Client: The target is chloramphenicol acetyltransferase from Hyphomicrobiales, in a sequence that may be one domain of it.
Target sequence: MTRSTRLNADYLSDAELAALEWGALGSNVRIHATCVINNSDRIFIGDNVRIDPYCVISVGSRLTIGSFVHIATGVSILGAGEVTVSNFAGISQGTRLISSTDDFSGRAMTGPLVPDDLKAVIHGPIVIGEHAVIGANTIVLPGTKVNDGATVGALSLVNRDLEPWTVNAGIPARRVRDRDREPERLAQDLRLRLRPSDSREG
Starting nanobody, numbered sequentially along the chain: QVQLQESGGGLVQPGGSLRLSCAASGSIGRIIFIGWYRQPPGKQREWVATINKNGKLSYADSVKGRFAISRDNAKNTVYLQMNDLKPEDTAVYYCNAFEGFRESWGQGTQVTVSS

The predicted pose of the binder on its target:
């Protein structure tokens, strides 16, 4: 194993990315060399994705990352639940998407070295919708859907579904106001820019 | 956009086999990955198997060794061969395709495994 450079480290090259066994890997995917990624064969990535330094991605089930997604520095995606980060979503620095939790009530033991029959681990899916933006250092808990267009302020706890095209914040996160839907219209403009002209092969 | 049509569901006894089909129309060559999800009664939809654009196959742990995904490019069809079926495989099975900006889902086909 080659140790990463602590200074002037860069994103993995196309060859380095291709050497890993991904579930799927689209075009123009940038993953920083300082990231820790387990179970890449369960990770499915679309086009135009950047995963910044020091992210930890260790999933026991499927992770799907759509297209035009930015996962900022220090983000963690952990647990055995399915996680989806949809097209045009943004996950800000230090945020944790946690799809599994131990029982904290005292009814069972905890921790990965304890046999499963002595634990009561809860797994739940996480969905980050299209155009959703999760603010820095936010925690998203198992079984939570941040619907399309919803935003979450920094230092929030998301322990329930958030309604589409709303602005949310707090511990736990609550709806603050409606969000303008202009990003959705602008994304349509982007899709038009990416279509081939009529004079090109179809 | 890709349109997806599932078929092949039905009632089967434990230990039996079924083959599901997902006929795709539209821009098949633009698909980054395509595969199957299932929704058991009263539970959330869960991933089953995926084939990516390069032909790499991926499976959920619960179906490894029993299910096989394949693709027939001439027919634009993806198959899920399900062997050694168990009652916990009972679910509505959905075909799913991802083509860059778009995710497409079929309407689903019911698979029931009961004695």
């Amino acid at each position: 194993m080659t140790r990463s450079t602590r200074l002037n480290a860069d994103y993995l090259s196309d060859a380095e990315l291709a050497a890993l066994e991904w579930g799927a890997l689209g075009s123009n995917v940038r993953i920083h060399a300082t990231c820790v990624i387990n179970n890449s064969d369960r990770i499915f990535i679309g086009d135009n994705v950047r995963i910044d330094p020091y992210c930890v991605i260790s999933v026991g089930s499927r992770l799907t990352i759509g297209s035009f997604v930015h996962i900022a520095t220090g983000v963690s995606i952990l647990g055995a639940g399915e996680v989806t980060v949809s097209n045009f979503a943004g996950i800000s620095q230090g945020t944790r998407l946690i799809s599994s939790t131990d029982d904290f009530s005292g009814r069972a033991m905890t921790g990965p070295l304890v046999p499963d029959d002595l634990k009561a681990v809860i797994h739940g899916p996480i969905v980050i919708g299209e155009h959703a933006v999760i603010g820095a250092n936010t925690i998203v808990l198992p079984g939570t859907k941040v619907n399309d267009g919803a935003t979450v302020g920094a230092l929030s706890l998301v322990n329930r579904d958030l309604e589409p095209w709303t602005v949310n914040a707090g511990i736990p996160a609550r709806r603050v106001r409606d969000r303008d839907r202009e990003p959705e219209r602008l994304a349509q403009d982007l899709r038009l820019r990416l279509r081939p002209s009529d004079s090109r092969e179809g | 956009q890709v349109q997806l049509q599932e078929s092949g569901g039905g009632l089967v006894q434990p230990g039996g086999s079924l083959r599901l089909s997902c006929a795709a129309s539209g821009s098949i060559g633009r698909i980054i990955f395509i595969g199957w999800y299932r929704q058991p009664p009263g539970k959330q939809r869960e991933w089953v198997a995926t084939i990516n654009k390069n032909g790499k196959l991926s499976y959920a742990d619960s179906v490894k060794g029993r299910f096989a995904i394949s693709r027939d490019n001439a027919k634009n069809t993806v198959y899920l061969q399900m062997n050694d079926l168990k009652p916990e495989d009972t679910a509505v099975y959905y075909c799913n395709a991802f083509e860059g900006f778009r995710e497409s889902w079929g309407q689903g086909t019911q698979v029931t495994v009961s004695s």
Every structure here, and every statement about better or worse binding, is a computed prediction and not a laboratory measurement.

Client: The first step makes three substitutions in the starting design, T50F/K53F/F98L. T50 and K53 sit in the second binding loop, CDR2, and F98 in the third, CDR3. What do the old residues do, and how does the variant fare?

Consultant: T50 packs against the target's F44 and hydrogen-bonds to its R62. K53 only grazes L25, while F98 lies against G66 and N87. With all three changed, predicted binding is much weaker, so the starting design stays as the template, the version each new step is built on. The model finds no placement of the variant it trusts, so there are no new contacts to read. One likely factor is that phenylalanine at 50 cannot hydrogen-bond to R62 through its side chain, but the three changes come together and none can be singled out.

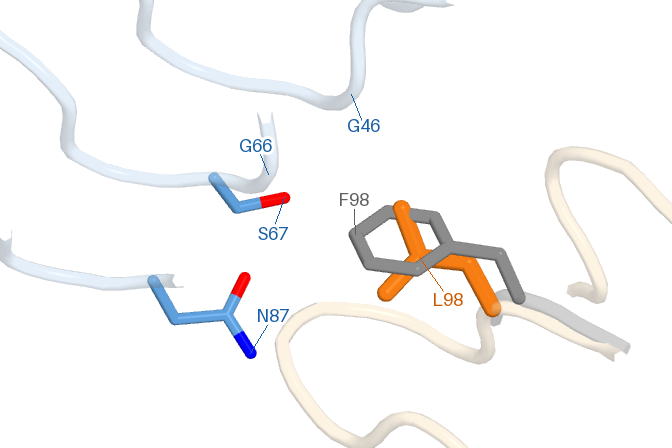
Close-up of F98L, with the old side chain in gray, the new one in orange and the target's G46, G66, S67 and N87 in blue. These views use one predicted model apiece and draw its polar contacts as dashes; only those that persist from model to model count as bonds in the text.

Client: The next step is F33M/T50W/R102D. F33 is in the first loop, CDR1, and R102 is near the end of CDR3. What is at stake?

Consultant: F33 packs on the target's A24 and F44, and T50 has the contacts with F44 and R62 already described. R102 sits close to two target arginines, R191 and R195, which is like charge facing like charge. By the score, the triple variant is far inferior to the template, which is kept. Again no reliable pose emerges. Aspartate at 102 should suit the arginines on charge alone, so the trouble probably lies with the other two substitutions, perhaps in the bulk of W50, though the step does not separate them.

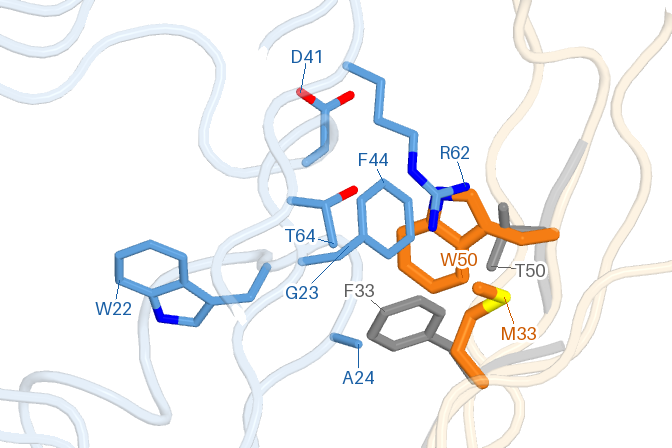
Close-up of F33M and T50W, the variant laid onto the earlier design's pose, with the target's W22, G23, A24, D41, F44, R62 and T64.

Client: Now a single substitution in CDR2, N52L. What does N52 contribute?

Consultant: Its side chain hydrogen-bonds to the backbone of the target's G23, and it also packs on A24. Predicted affinity decreases sharply with leucine, and the template does not change. The model cannot settle on a binding pose for the variant. Leucine is about the same size as asparagine but has no polar group, so the likely cost is the lost hydrogen bond to G23.

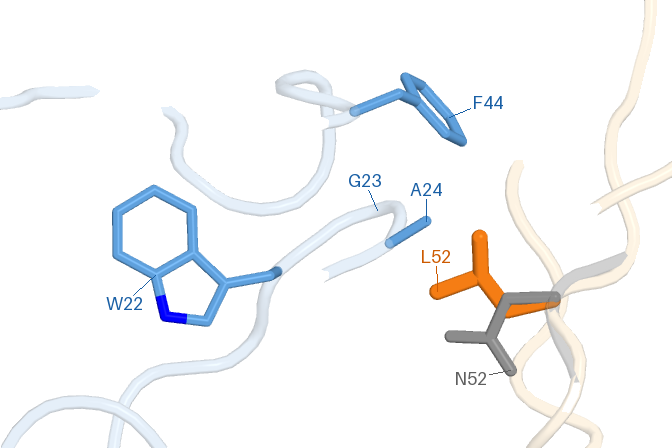
Close-up of N52L, the variant laid onto the earlier design's pose, with the target's W22, G23, A24 and F44.

Client: The following step combines N52D/K56W in CDR2 with F101I in CDR3. What do K56 and F101 touch?

Consultant: K56 forms a salt bridge with the target's E21 and packs on E21 and W22. F101 packs on F68, R191 and L194, and its backbone hydrogen-bonds to N87 and R191. Predicted binding is greatly reduced for the combination, and the template stands. With no dependable pose, the new contacts are unknown. Tryptophan at 56 carries no charge to pair with E21, which may matter, but this step alone cannot divide the blame among the three.

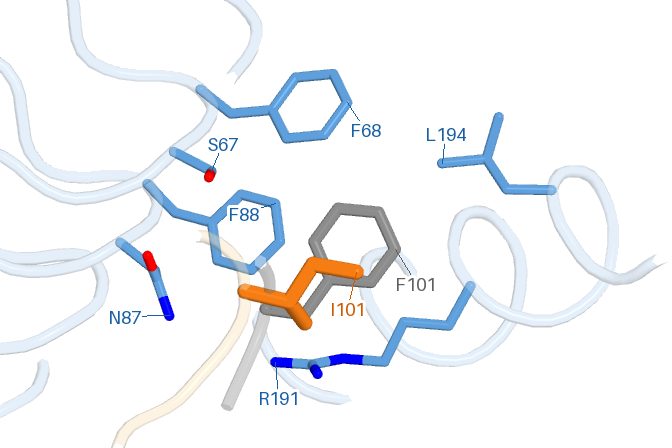
Close-up of F101I, the variant laid onto the earlier design's pose, with the target's S67, F68, N87, F88, R191 and L194.

Client: What about F101I by itself, on the same template?

Consultant: The phenylalanine has the contacts just listed. Alone, the substitution makes predicted binding far stronger, and F101I is carried forward into a new template. I101 still packs on the target's F68 and R191, gains F88, no longer touches L194, and keeps both backbone hydrogen bonds. Elsewhere, the binder's K64 no longer sits close to the like-charged R42. The smaller side chain may simply fit this patch better, yet the contacts change too little to explain so large a gain. The result also shifts suspicion for the previous step onto N52D, K56W or the two together.

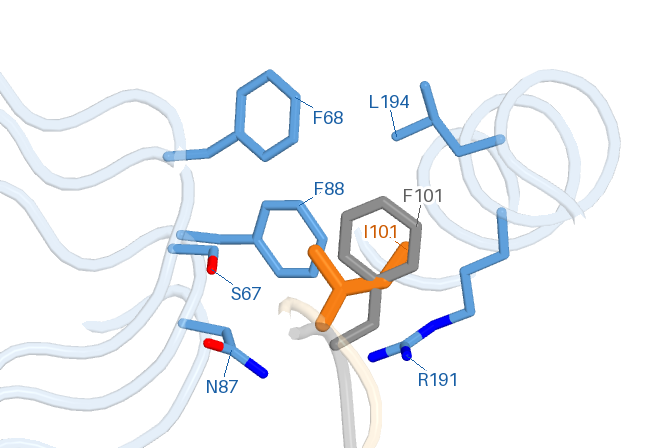
Close-up of F101I, with the target's S67, F68, N87, F88, R191 and L194.

Client: On that new template, the step is S27N/I28T/K56N. Do the two CDR1 positions touch the target?

Consultant: Neither S27 nor I28 has a lasting contact with it. K56 does, through its salt bridge with E21 and its packing on W22. Predicted affinity falls steeply, and the three substitutions are dropped. No trustworthy pose is returned. Asparagine is polar but uncharged, so losing the charge pair with E21 is a reasonable suspect, although S27N and I28T are not cleared by a joint test.

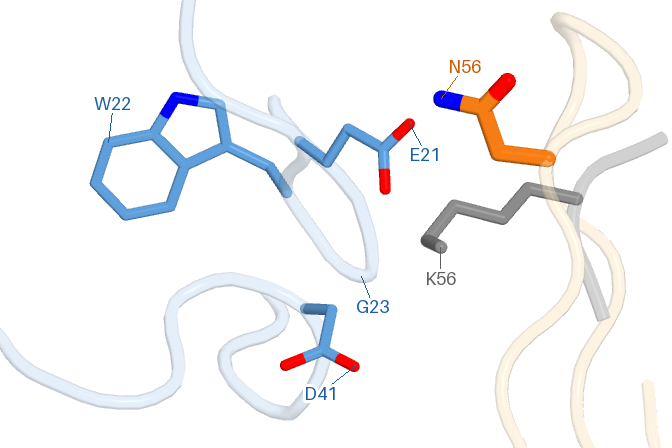
Close-up of K56N, with the target's E21, W22, G23 and D41.

Client: Then K56S is tried alone. Does it clarify the position?

Consultant: It does, because the only thing altered is the lysine that pairs with E21 and packs on W22. The variant is far inferior by the score, and the template keeps K56. The model has no confidence in any pose for it. Serine is short and uncharged, so it probably can neither hold the salt bridge nor cover W22 as lysine does.

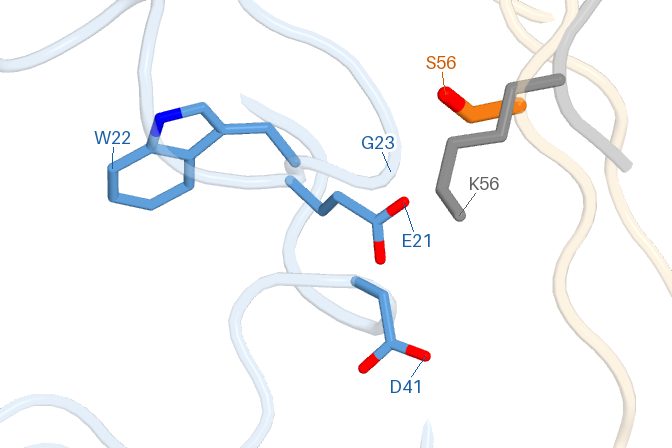
Close-up of K56S, with the target's E21, W22, G23 and D41.

Client: Next comes S58Y, at the far end of CDR2. What is S58 doing?

Consultant: It packs on the target's F44, a residue that several binder side chains share. Predicted binding is much weaker with tyrosine, and S58 remains in the template. The variant's pose is too uncertain to give contacts. Tyrosine could in principle stack on F44, so aromatic character is not the obvious problem; its size, in a spot that holds a small serine, more likely is.

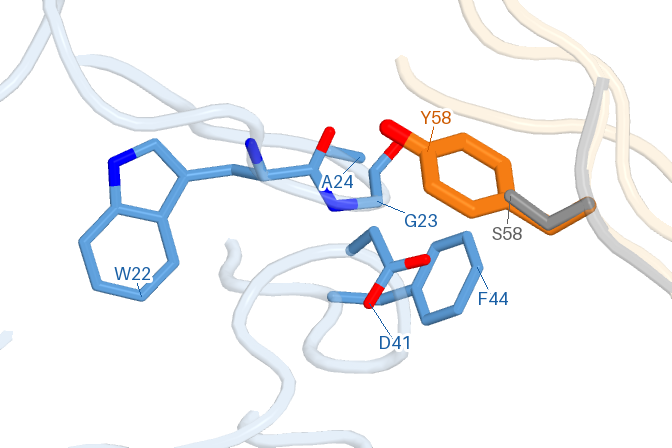
Close-up of S58Y, the variant laid onto the earlier design's pose, with the target's W22, G23, A24, D41 and F44.

Client: The step after that is I32L/K53I, one substitution in CDR1 and one in CDR2. What are the old contacts?

Consultant: I32 packs on the target's G26 and G46. K53, in the current template, hydrogen-bonds to the backbone of L25. Predicted binding is improved, clearly though not dramatically, and both substitutions are carried forward. L32 keeps the same two glycine contacts, I53 has no lasting contact, and the neighbouring F33 now also packs on T64. The hydrogen bond from K53 therefore seems dispensable. The contacts offer only that small gain at F33 as a reason, and the pair is not tested separately.

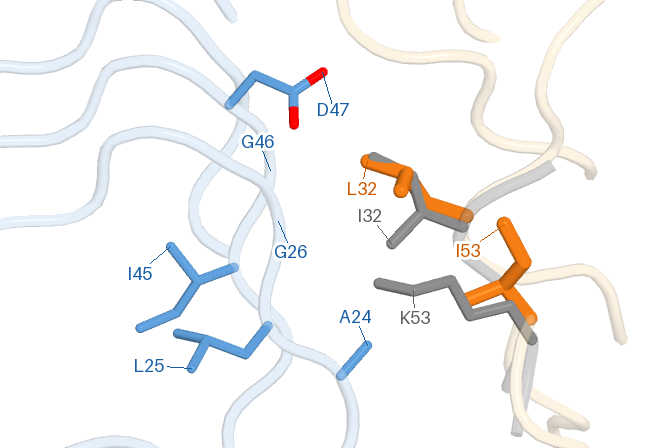
Close-up of I32L and K53I, with the target's A24, L25, G26, I45, G46 and D47.

Client: With those in place, the step is N52S/F98D. What do these two residues hold?

Consultant: N52 still hydrogen-bonds to the backbone of G23 and packs on A24. F98 now packs on the target's G46, G66 and N87. The double variant shows a large drop in predicted affinity, and the template is unchanged. No pose is reliable enough to describe. Aspartate puts a charge where a greasy aromatic ring was packed, a likely penalty, while serine is shorter than asparagine and may not reach G23. Which matters more is left open.

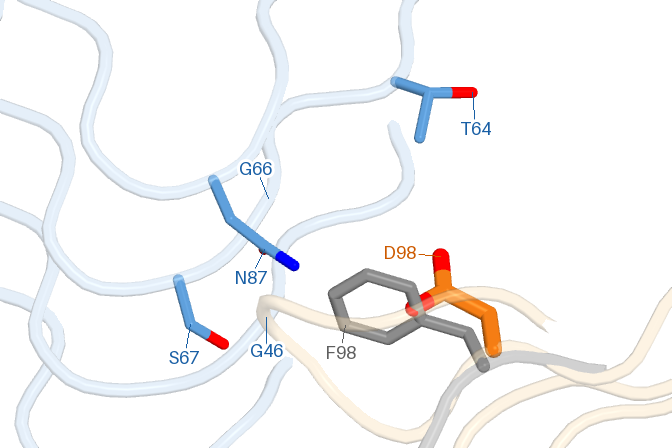
Close-up of F98D, the variant laid onto the earlier design's pose, with the target's G46, T64, G66, S67 and N87.

Client: Now F33W/S58T/R102V, one substitution in each loop. What is there before the change?

Consultant: F33 packs on the target's A24, F44 and T64, S58 packs on F44, and R102 sits near the like-charged R191. The variant is superior by the score, by a plain margin, and all three substitutions join the template. W33 keeps its old contacts and adds I45 and G46, T58 still packs on F44, and V102 makes only slight contact with N87. There are losses too: F98 no longer packs on G46, and the backbone of I101 no longer hydrogen-bonds to R191. The wider reach of tryptophan and the removal of a repelling charge both fit the gain, but their shares are unknown.

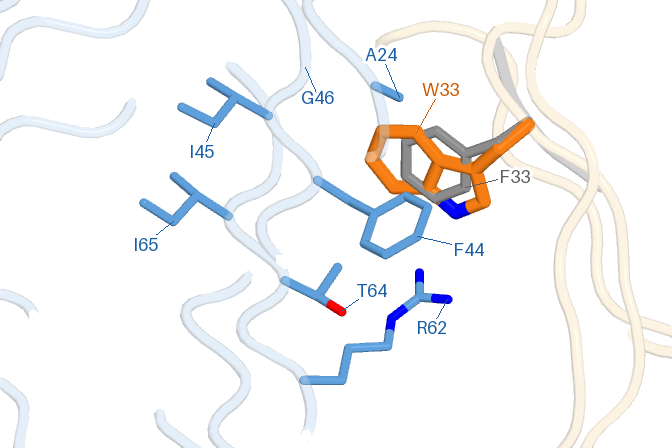
Close-up of F33W, with the target's A24, F44, I45, G46, R62, T64 and I65.

Client: The next step goes back to CDR3 with F98L/I101V. What does the template have there?

Consultant: F98 packs on the target's G66 and N87. I101 packs on F68, F88 and R191, and its backbone hydrogen-bonds to N87. Predicted binding is greatly reduced, and neither substitution is kept. This time the whole binder shifts: L98 and V101 have no lasting contact with the target, W47 comes off F44, and K56 comes off W22. Both new side chains are smaller than the old ones, so CDR3 may be too weakly anchored to hold the pose, though the pair cannot be split.

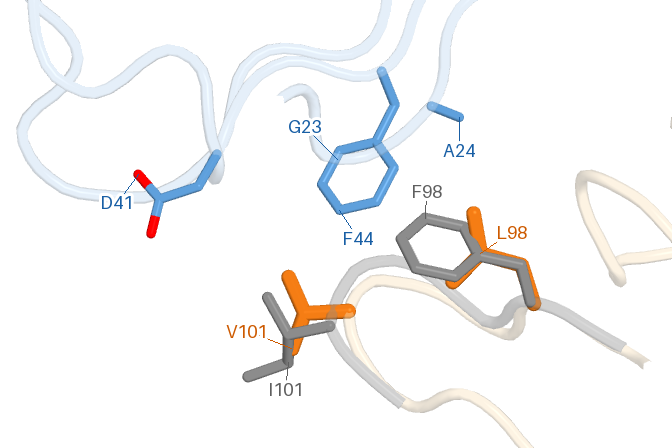
Close-up of I101V and F98L, the old binder laid onto the new pose, with the target's G23, A24, D41 and F44.

Client: G100F is next, also in CDR3. A glycine has no side chain, so what does it offer?

Consultant: Its backbone hydrogen-bonds to the target's S67. Predicted affinity decreases by a wide margin with phenylalanine, and G100 stays. The model offers no pose worth trusting. A large ring probably has no room where the backbone runs this close to the target.

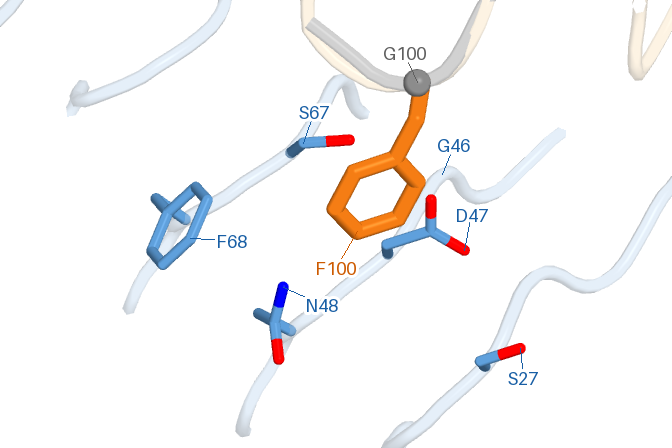
Close-up of G100F, the variant laid onto the earlier design's pose, with the target's S27, G46, D47, N48, S67 and F68.

Client: What of L32F/G100E, which changes CDR1 and CDR3 together?

Consultant: L32 packs on the target's G26 and G46, and G100 has its backbone bond to S67. The variant is far inferior by the score, and the template is retained. Its pose is again unresolved. Glutamate, like phenylalanine, adds bulk at 100, which is a likely cause in light of the previous step. Whether L32F does harm of its own is not shown.

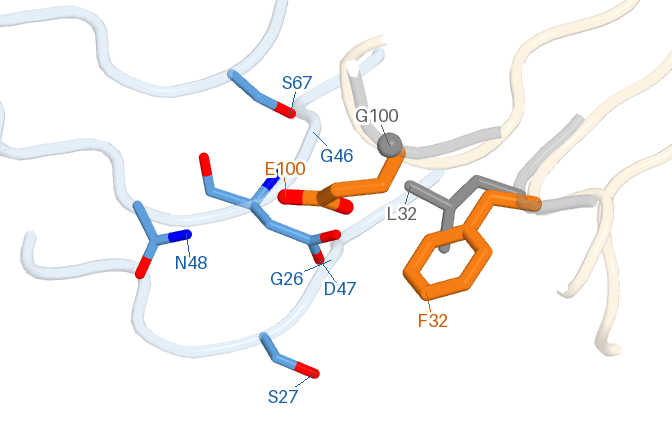
Close-up of L32F and G100E, the variant laid onto the earlier design's pose, with the target's G26, S27, G46, D47, N48 and S67.

Client: Then R30L, in CDR1. What does the arginine reach?

Consultant: It hydrogen-bonds to the target's S27 and forms a salt bridge with D47. Predicted binding is much weaker once it is leucine, so R30 is kept. No credible pose is found. Leucine has neither charge nor polarity, so both interactions should be lost, which is a sufficient explanation on chemical grounds.

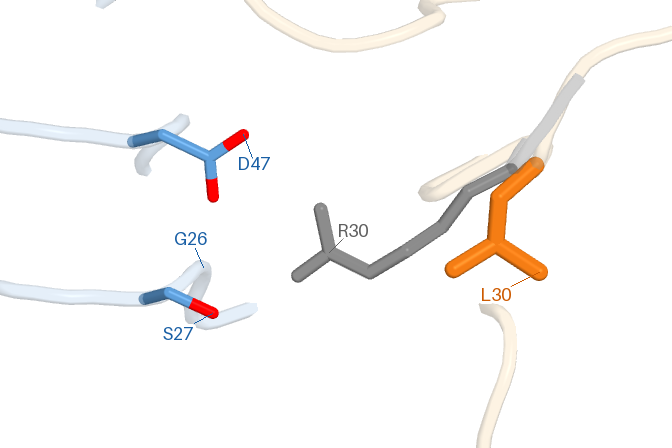
Close-up of R30L, the variant laid onto the earlier design's pose, with the target's G26, S27 and D47.

Client: And F98I, this time as a lone substitution?

Consultant: F98 packs on the target's G66 and N87. Predicted affinity drops heavily, and the template keeps its phenylalanine. The binder shifts, and I98 has no lasting contact. Q44 leaves P125, and W47 loses both its packing on F44 and its backbone hydrogen bond to E82. Isoleucine is greasy but not aromatic, so the flat ring itself probably matters here.

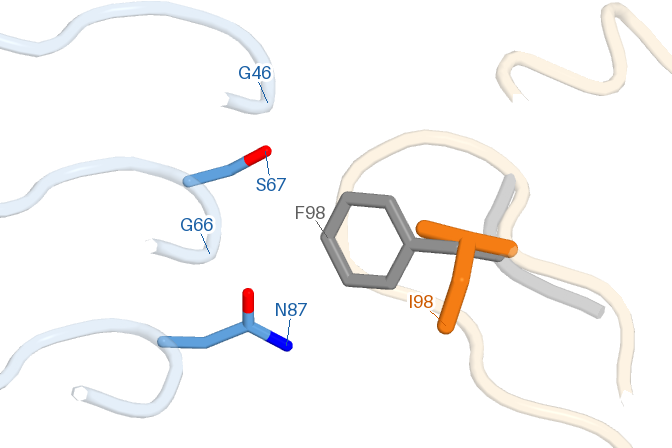
Close-up of F98I, with the target's G46, G66, S67 and N87.

Client: Which design stands at the end?

Consultant: The template set by F33W/S58T/R102V stands, and it also carries F101I and I32L/K53I. Its predicted binding is far stronger than that of the starting design.
Final nanobody: QVQLQESGGGLVQPGGSLRLSCAASGSIGRILWIGWYRQPPGKQREWVATININGKLTYADSVKGRFAISRDNAKNTVYLQMNDLKPEDTAVYYCNAFEGIVESWGQGTQVTVSS

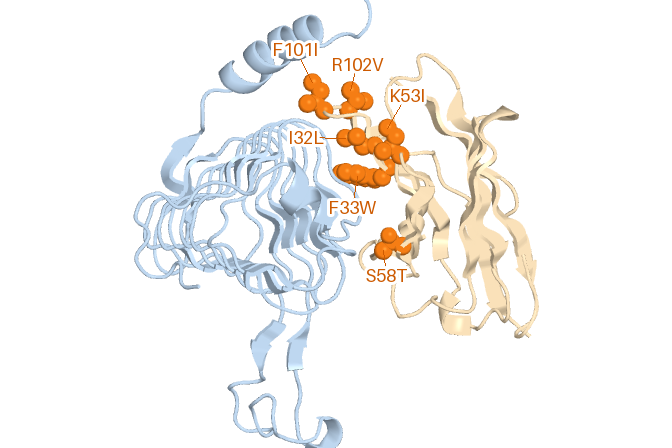
The whole final complex, with the target in pale blue, the binder in pale orange and the side chains that differ from the start as orange spheres.

Client: What, then, does this target want from a binder?

Consultant: The predictions favor charge partners at two places: a lysine at 56 for the target's E21, where W, N and S all accompany losses and S fails alone, and an arginine at 30 for D47. They favor asparagine at 52, which bonds to the backbone of G23; L fails alone, D and S only in company.

Around the target's F44, they favor a broad aromatic at 33 and small side chains at 50 and 58. T58 is accepted within a winning group, while Y58 fails alone. T50 also bonds to R62, and F and W there appear only in losing groups.

In CDR3, they favor an aromatic ring at 98, since I fails alone and L and D fail in company. They favor glycine at 100, with its backbone against S67, and isoleucine at 101, where the gain over phenylalanine is large and isolated. An uncharged residue at 102, near R191, looks favorable, but only as part of a group, and the same doubt covers leucine at 32 and isoleucine at 53.

What to avoid, on these predictions, is removing a charge that has a partner, adding bulk at 58 or 100, and replacing the ring at 98.